Swapping residues in an antibody against YukD

The target is YukD, a protein of the WXG100 secretion system (Wss) in Bacillota: MDNKAIIIFKSKKNETGIDIEIPLNISANELIYGLNQGIHLGINMDDPEQCYLRMENPIGFLRGDTMLNEYGIRNGSVIYVE

The starting binder is an antibody Fv, with heavy-chain and light-chain variable domains: VH: QVQLQESGPGLVKPSETLSLTCTVSGFSVSKYPWHWVRQAPGKGLEWLGVIIPVGIAFYNTPFTSRLTISVDTSKNQFSLKLSSVTAADTAVYYCARDDGGALDHWGQGTLVTVSS VL: EIVLTQSPDFQSVTPKEKVTITCRASQSVEDNLHWYQQKPDQSPKLLIKHVSELDSGIPSRFSGSGSGTDFTLTINSLEAEDAATYYCQQQVMTLITFGQGTKLEIK

Predicted structure:
């Protein structure tokens, strides 16, 4: 059972992106929380309207309690912080 | 009083996998980012990678194909596996805690020698 | 990739003198710049975080300044125990880089 993916994490400061390994058996909110805690994104976690990440391959928004394995994330998906 | 202690074999044969464990005491491993940093003899510090809350891992670019960092919350430990080692991987390996982007607690370091 | 370049690589210093070590980043790191001291055969020790905030227990003779790309570590009255190698470090997003180190020795 492969519950992980290697995705490309991008930001305005790093347009090429960084490969990161994420577990797929967590929710979008847990991913946002982990990234915010671990790489200091500056997201106000008390404002749920700003708690999202943008995704490509496939195109979508990661938010809420939906599990990552429901978004179609695969190796090579791109996740953006804005 | 956070304390970190590296453990693992001090000698690894070329082409094999280097495996190290950092045991954390004084705080939960699930609450902070945890890093591996190494230092070849007489050289500077080289960052290897980090594992952050919920099991997300980032690796320094030269190591992406060879390095795995994992966490075991039941033992309050995190670990490093570096595959296909060569003499260039001989170094002192440190584990460290990240607080706000600064590495505020370090283990004592463990020397790993890659030799036939 | 953000490269940190320290200057000088090596400095022979006299006790009681003021010592300045610089760190230049290849692109802005804002205030995400930290300083470490490493004595021979020891682990690195955090001195200063976020440019100018002394870590707990660090003597006040150490200070830091700068912003963006240019940063300075100052030892205002050097003591013999300050002979060590000093590293700057940045973390913007997830990537950590260290400067190449500055070794201070006592004359």
């Amino acid at each position: 059972m492969d519950n992980k993916a290697i995705i490309i994490f991008k930001s305005k400061k790093n347009e090429t992106g960084i490969d990161i390994e994420i577990p797929l058996n967590i929710s979008a909110n847990e991913l946002i929380y982990g990234l915010n805690q671990g790489i200091h994104l500056g997201i106000n976690m008390d404002d749920p309207e700003q708690c999202y990440l943008r995704m490509e391959n496939p195109i979508g928004f990661l938010r809420g309690d939906t599990m990552l394995n429901e978004y179609g994330i695969r190796n090579g998906s791109v996740i953006y912080v804005e | 009083q956070v304390q970190l202690q590296e453990s693992g074999p001090g000698l690894v044969k070329p082409s094999e996998t280097l495996s190290l464990t950092c045991t954390v005491s004084g705080f939960s491993v699930s609450k902070y980012p945890w890093h591996w940093v190494r230092q070849a003899p007489g050289k500077g510090l080289e960052w290897l990678g980090v594992i952050i809350p919920v099991g997300i891992a980032f690796y320094n670019t030269p190591f992406t194909s060879r390095l795995t960092i994992s966490v075991d919350t039941s033992k309050n430990q995190f670990s490093l596996k570096l595959s296909s080692v060569t003499a260039a991987d001989t170094a002192v390996y440190y584990c460290a805690r990240d607080d706000g982007g600064a590495l505020d607690h370090w283990g004592q370091g463990t020397l790993v020698t890659v030799s036939s | 990739e953000i490269v940190l370049t320290q200057s000088p690589d090596f400095q022979s210093v006299t006790p009681k003198e003021k010592v300045t070590i610089t760190c230049r980043a290849s692109q802005s790191v804002e205030d995400n710049l930290h300083w470490y001291q490493q004595k021979p055969d020891q682990s690195p020790k955090l001195l200063i975080k976020h440019v100018s905030e002394l870590d707990s227990g660090i003597p006040s003779r150490f200070s830091g300044s700068g912003s963006g790309t240019d940063f300075t570590l100052t030892i205002n009255s050097l003591e013999a125990e300050d002979a060590a190698t000093y590293y700057c470090q940045q973390q913007v997003m997830t990537l950590i880089t260290f400067g190449q180190g500055t070794k201070l020795e006592i004359k």

The site combines a helical surface, including target L31, G34, L35, G38 and I39, with a strand running through target I18 to P23. At the start, heavy-chain CDR-H2 lies across both, while light-chain loops reach target F9, K13 and I39. Numbering is sequential along each chain.

Structures and outcomes alike are computed, so each verdict reflects a modelled interface and not an experiment. Each candidate is built on the current lead and compared with it.

1. What does light-chain T94G, in CDR-L3, do to the starting design?

Prediction: The candidate is expected to be a stronger binder and becomes the current lead. Threonine rests against target I39, whereas glycine only grazes it, and light-chain M93 shifts from target F9 to L41. Removing a polar hydroxyl from beside a hydrophobic side chain may help, though the contacts do not establish the cause.

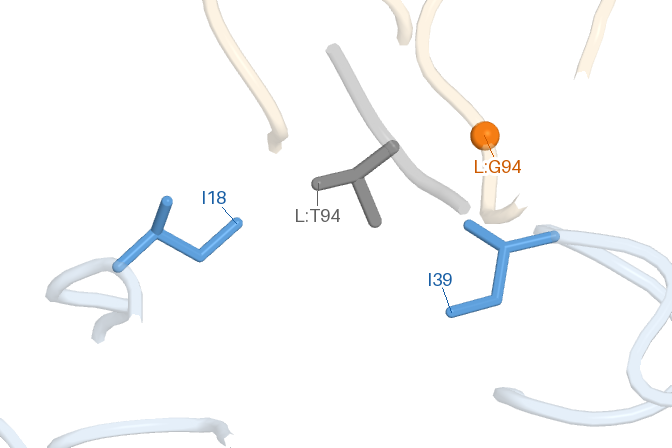
Light-chain T94G is shown near target I18 and I39, with the old side chain gray, the new one orange and target residues blue. Only one of the repeated predictions is pictured each time, with dashes for its possible hydrogen bonds; only those that persist from model to model count as bonds in the text.

2. How does heavy-chain V54F, in CDR-H2, fare?

Prediction: The swap is predicted to be neutral and is not kept. Valine contacts target I26 and G34, while phenylalanine covers I26, E30 and Y33. Light-chain E30 forms a salt bridge with target K13 and light-chain M93 regains target F9, but these additions bring no clear advantage.

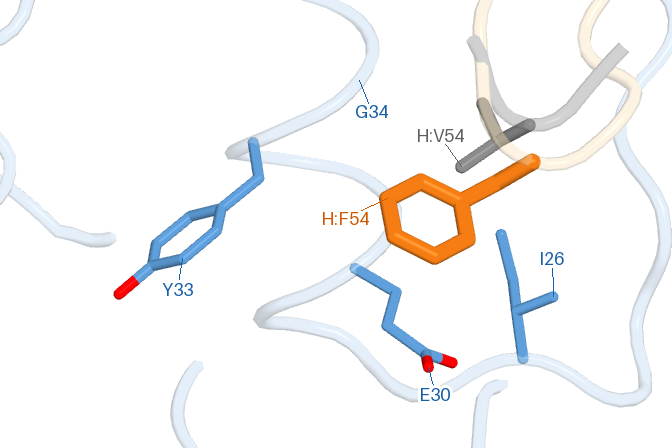
Heavy-chain V54F is shown with target I26, E30, Y33 and G34.

3. What follows from heavy-chain F58I, further along CDR-H2?

Prediction: Predicted affinity is higher, and the swap joins the current lead. The ring spans target I18, I20, L35 and I39, whereas isoleucine keeps only I20. Light-chain M93 moves from target L41 back to F9, and heavy-chain P33 loses target G38. A smaller hydrophobic side chain may sit more comfortably against the strand, even though it covers less of the target.

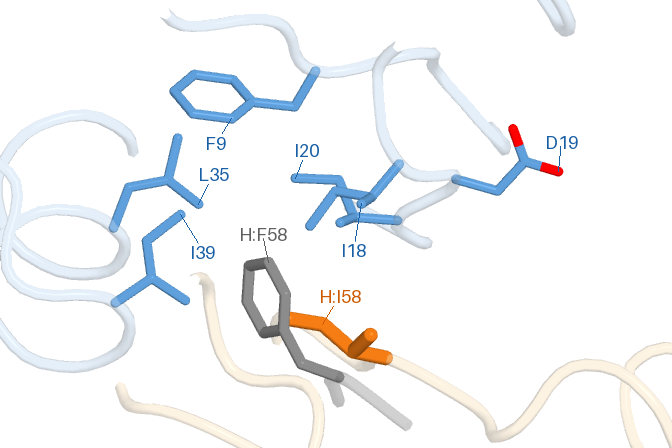
Heavy-chain F58I is shown with target F9, I18, D19, I20, L35 and I39.

4. What is the effect of light-chain M93L, in CDR-L3?

Prediction: There is no clear predicted gain or loss, so methionine stays. Its flexible side chain reaches target F9, S11, N14 and I18, of which the branched leucine retains only N14. Heavy-chain I56 also loses target I20. The methionine's wider reach seems to contribute little.

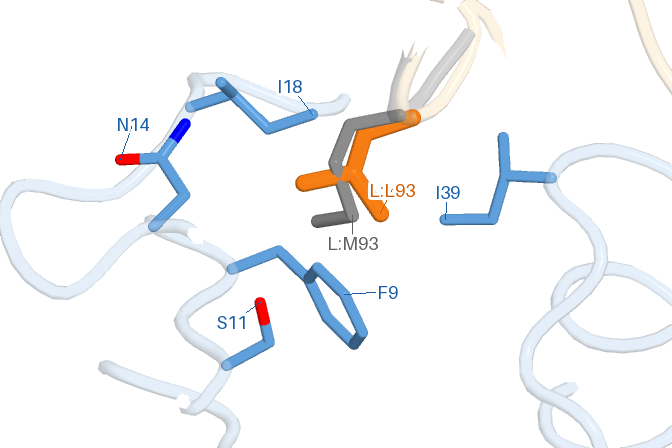
Light-chain M93L is shown with target F9, S11, N14, I18 and I39.

5. How do heavy-chain I52V and I56L, both in CDR-H2, act together?

Prediction: The pair is predicted to be neutral and is left behind. Heavy-chain residue 52 trades target G38 for G34 and Q37, and heavy-chain K31 and P33 also pick up Q37. Leucine at 56 keeps target I22, L31, G34 and L35 but gives up I20, while heavy-chain V54 loses target E30. Both swaps preserve aliphatic character, which may be why this largely hydrophobic surface accepts them.

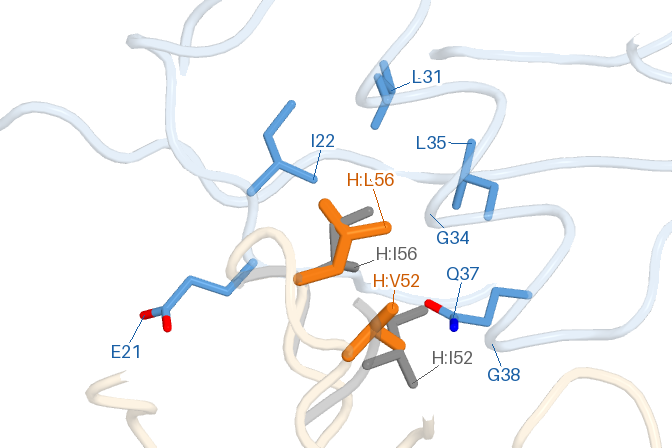
Heavy-chain I52V and I56L are shown with target I22, L31, G34, L35, Q37 and G38.

6. What happens with heavy-chain V54K and A57H in CDR-H2?

Prediction: Predicted affinity is about the same, and the current lead stands. Lysine gives up valine's contact with target I26, reaches Y33 and forms a salt bridge with E30. Histidine keeps alanine's backbone hydrogen bond to target E21 and adds another bond to that residue. The heavy-chain G101 backbone bonds to target H40, while heavy-chain I56 loses target I20. The new polar contacts may only repay the cost of displacing water.

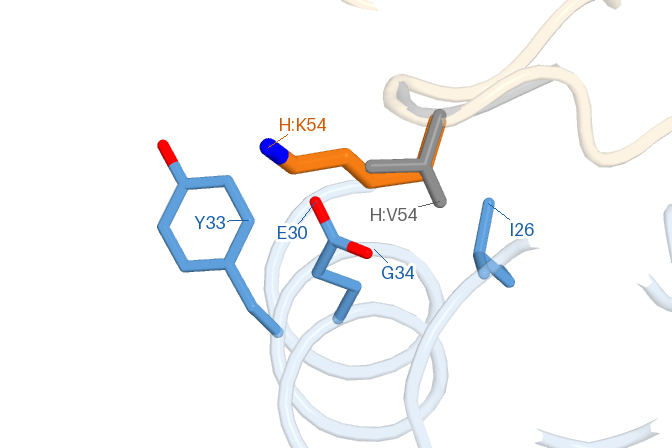
Heavy-chain V54K is shown with target I26, E30, Y33 and G34.

7. How does the interface respond to light-chain G94Y in CDR-L3?

Prediction: The swap is predicted to be deleterious, so glycine remains. Where glycine only brushes target I39, tyrosine presses against G38 and I39 and hydrogen-bonds to the G38 backbone. However, heavy-chain I52 loses target G38 and light-chain L95 loses target I18. The bulky ring appears to make its contacts at the expense of its neighbours.

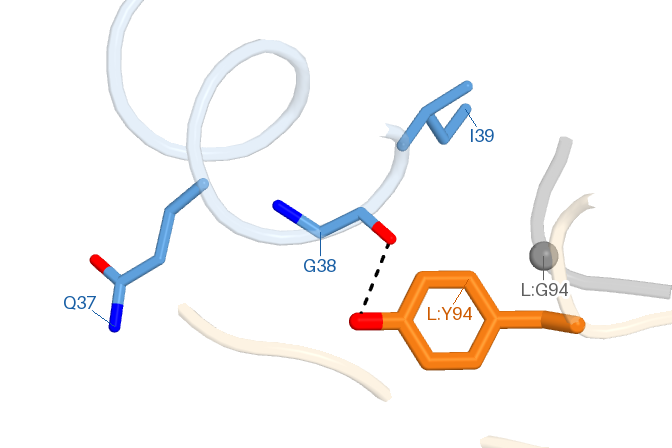
Light-chain G94Y is shown with target Q37, G38 and I39.

8. What does heavy-chain I56W do in CDR-H2?

Prediction: This candidate is expected to be a much weaker binder and is dropped. Tryptophan still meets target I22, L31, G34 and L35, and exchanges I20 for P23. Around it, heavy-chain A57 and Y59 both lose their hydrogen bonds to target E21, and heavy-chain V54 loses target E30. New contacts from heavy-chain P33 to target G38, and from heavy-chain D98 and G101 to target H40, do not compensate. The large ring probably pushes the loop out of its pairing with the target strand.

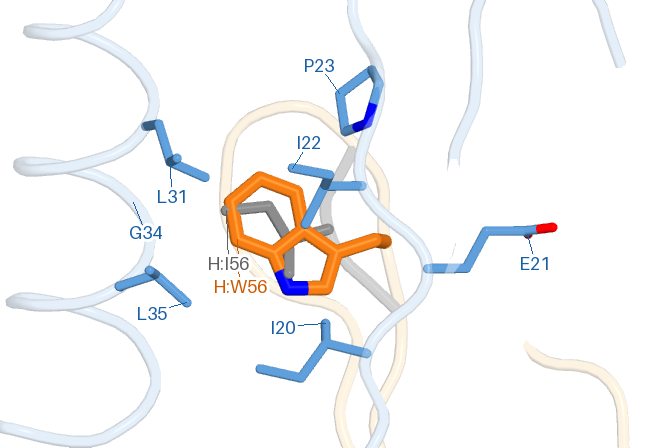
Heavy-chain I56W is shown with target I20, E21, I22, P23, L31, G34 and L35.

9. What comes of combining heavy-chain P53A and V54F in CDR-H2?

Prediction: The pair brings a predicted gain, and both swaps enter the current lead. Alanine, like proline, makes only glancing contact with the target helix. Phenylalanine keeps valine's contacts with target I26 and E30 and extends over Y33 and G34. Heavy-chain K31 gains a backbone hydrogen bond to target Q37, and heavy-chain I56 trades target I20 and L35 for I26. Broader coverage of the helix is a plausible cause, but V54F alone is neutral in candidate 2, so this comparison credits neither swap by itself.

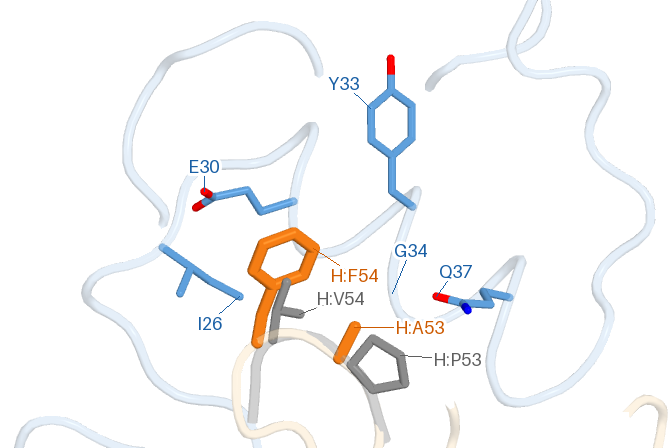
Heavy-chain P53A and V54F are shown with target I26, E30, Y33, G34 and Q37.

10. How do heavy-chain Y32K, in CDR-H1, and light-chain G94V, in CDR-L3, fare together?

Prediction: The candidate is expected to bind about as well as the current lead and is not adopted. Tyrosine skims target Q37, and lysine finds no lasting partner. Valine sits more firmly against target I39 than glycine does, joined there by light-chain M93, which leaves target S11. The light-chain salt bridge to target K13 and the heavy-chain I56 contact with target I26 disappear. In this pairing at least, light-chain position 94 accepts a small nonpolar side chain.

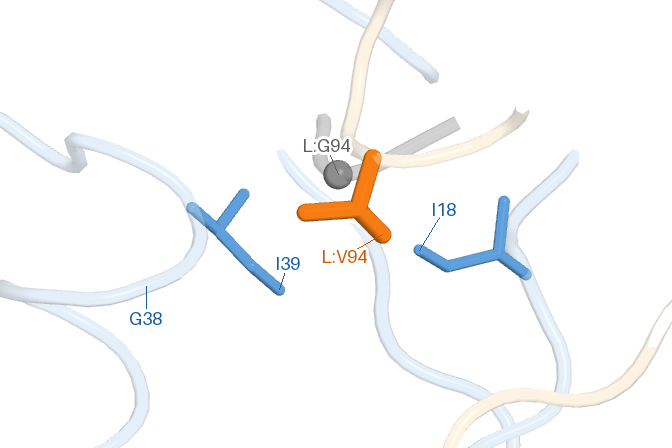
Light-chain G94V is shown with target I18, G38 and I39.

11. What does light-chain M93L do now that the current lead carries heavy-chain A53 and F54?

Prediction: It is again predicted to be neutral, and methionine is retained. Methionine lies against target F9 and S11, whereas leucine makes only faint contacts with S11, K13, N14, I18, I39 and L41. Close packing here seems dispensable in both settings.

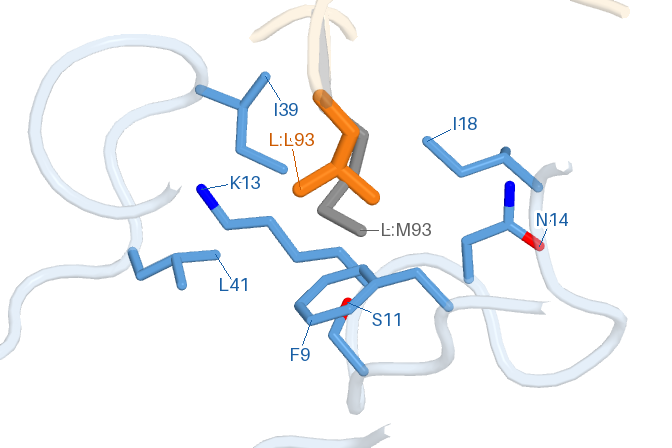
Light-chain M93L is shown with target F9, S11, K13, N14, I18, I39 and L41.

12. What is the effect of heavy-chain G100D, in CDR-H3, with light-chain E30G, in CDR-L1?

Prediction: Predicted affinity hardly moves, and neither swap is kept. Aspartate, like the glycine it replaces, stays at the fringe of target H40. Removing the light-chain glutamate ends its salt bridge with target K13. Heavy-chain K31 also loses its bond to target Q37, and light-chain M93 loses target S11. The salt bridge may be worth little, as is common for charges exposed to water, although the two swaps could offset each other.

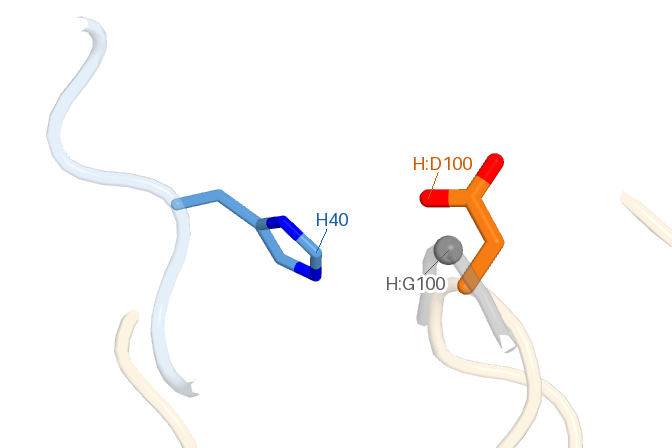
Heavy-chain G100D is shown with target H40.

13. What happens when heavy-chain A53P restores the original proline in CDR-H2?

Prediction: The reversal is predicted to be neutral, and alanine stays. Either residue makes only light contact with target G34 and Q37. This points to heavy-chain F54 as the main source of the predicted gain in candidate 9. Its different showing in candidate 2 may reflect the heavy-chain F58I swap made in between, but the contacts do not reveal how.

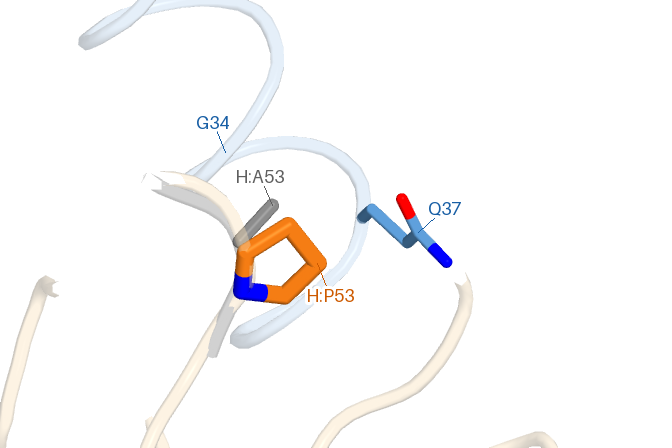
Heavy-chain A53P is shown with target G34 and Q37.

14. How does heavy-chain A53P behave alongside heavy-chain A57T?

Prediction: No clear change in affinity is predicted, and the current lead holds. Proline settles closer against target Q37. Threonine preserves the backbone pairing with target E21 and adds a hydrogen bond to it, but heavy-chain Y59 loses both its bond and its packing there. One partner for the glutamate seems simply to replace another.

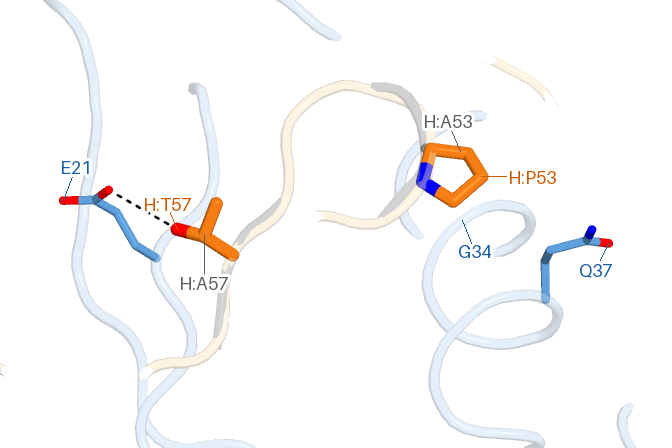
Heavy-chain A53P and A57T are shown with target E21, G34 and Q37.

15. What follows from heavy-chain G101K, in CDR-H3?

Prediction: Expected binding is much the same, so the swap is not carried forward. Glycine lightly meets target H40, while lysine makes no consistent contact and may point into solvent. Heavy-chain K31 loses its bond to target Q37 and light-chain M93 loses target S11, without evident cost.

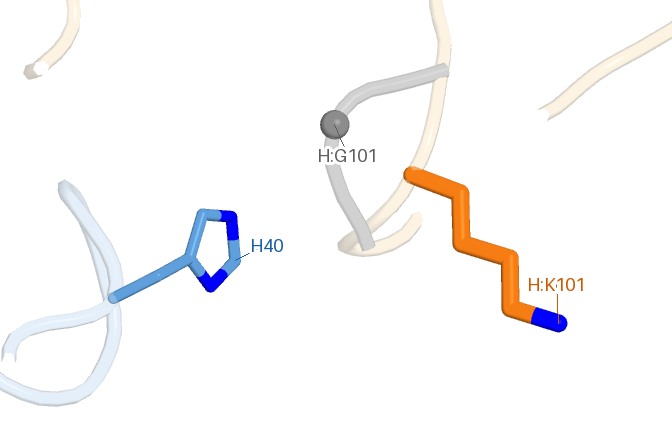
Heavy-chain G101K is shown with target H40.

16. What does heavy-chain G55A do in CDR-H2?

Prediction: The swap is predicted to be neutral, and glycine stays. Both residues sit at the edge of contact with target E21 and P23. There appears to be room for a methyl group, but little for it to engage.

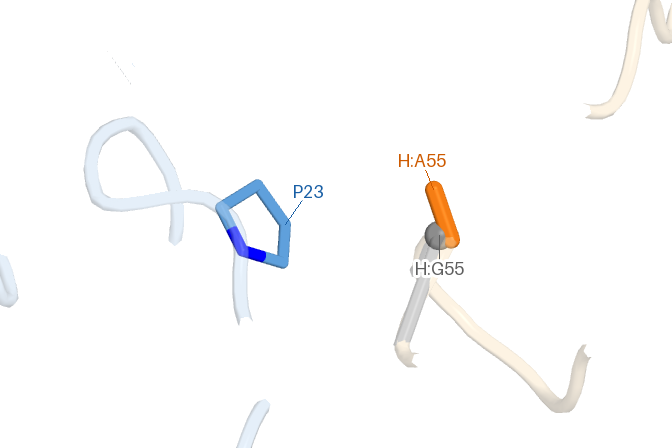
Heavy-chain G55A is shown with target P23.

The best design overall is candidate 9, which carries light-chain T94G and heavy-chain P53A, V54F and F58I. It is expected to be a much stronger binder than the starting design, and its interface is modelled with confidence.

Its sequence is: VH: QVQLQESGPGLVKPSETLSLTCTVSGFSVSKYPWHWVRQAPGKGLEWLGVIIAFGIAIYNTPFTSRLTISVDTSKNQFSLKLSSVTAADTAVYYCARDDGGALDHWGQGTLVTVSS VL: EIVLTQSPDFQSVTPKEKVTITCRASQSVEDNLHWYQQKPDQSPKLLIKHVSELDSGIPSRFSGSGSGTDFTLTINSLEAEDAATYYCQQQVMGLITFGQGTKLEIK

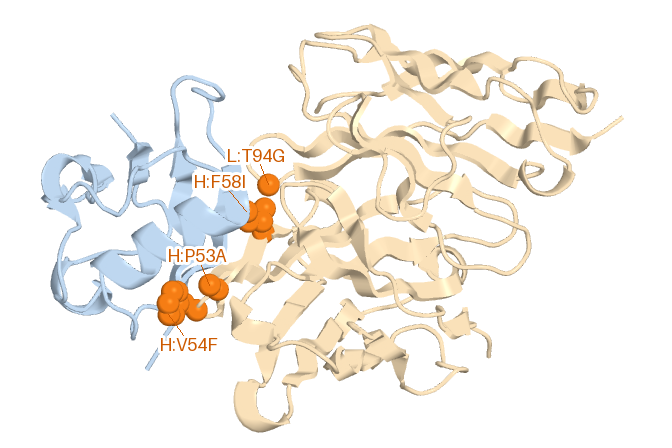
The final complex is shown with the target pale blue, the binder pale orange and the side chains that differ from the start as orange spheres.

What does this target want from a binder?

The predictions favor an interface carried by heavy-chain CDR-H2, with hydrophobic side chains sized to their places. On the heavy chain, that means isoleucine rather than phenylalanine at 58, against target I20, and in that setting phenylalanine at 54, across target I26, E30, Y33 and G34. Medium-sized aliphatic residues suit heavy-chain 52, on the helix, and 56, between helix and strand. Heavy-chain 57 accepts alanine, histidine or threonine in the combinations tried, all of which keep its backbone paired with target E21. Light-chain 94 is best kept small and without a polar side chain, with glycine favored over threonine and valine apparently tolerated.

The swaps to avoid are tyrosine at light-chain 94 and especially tryptophan at heavy-chain 56, where the large predicted loss accompanies broken hydrogen bonds to target E21. The added charges and side-chain hydrogen bonds tried around the rim bring no clear predicted gain. Overall, the predictions favor side chains that fit while leaving the strand pairing intact, even when they touch less of the target.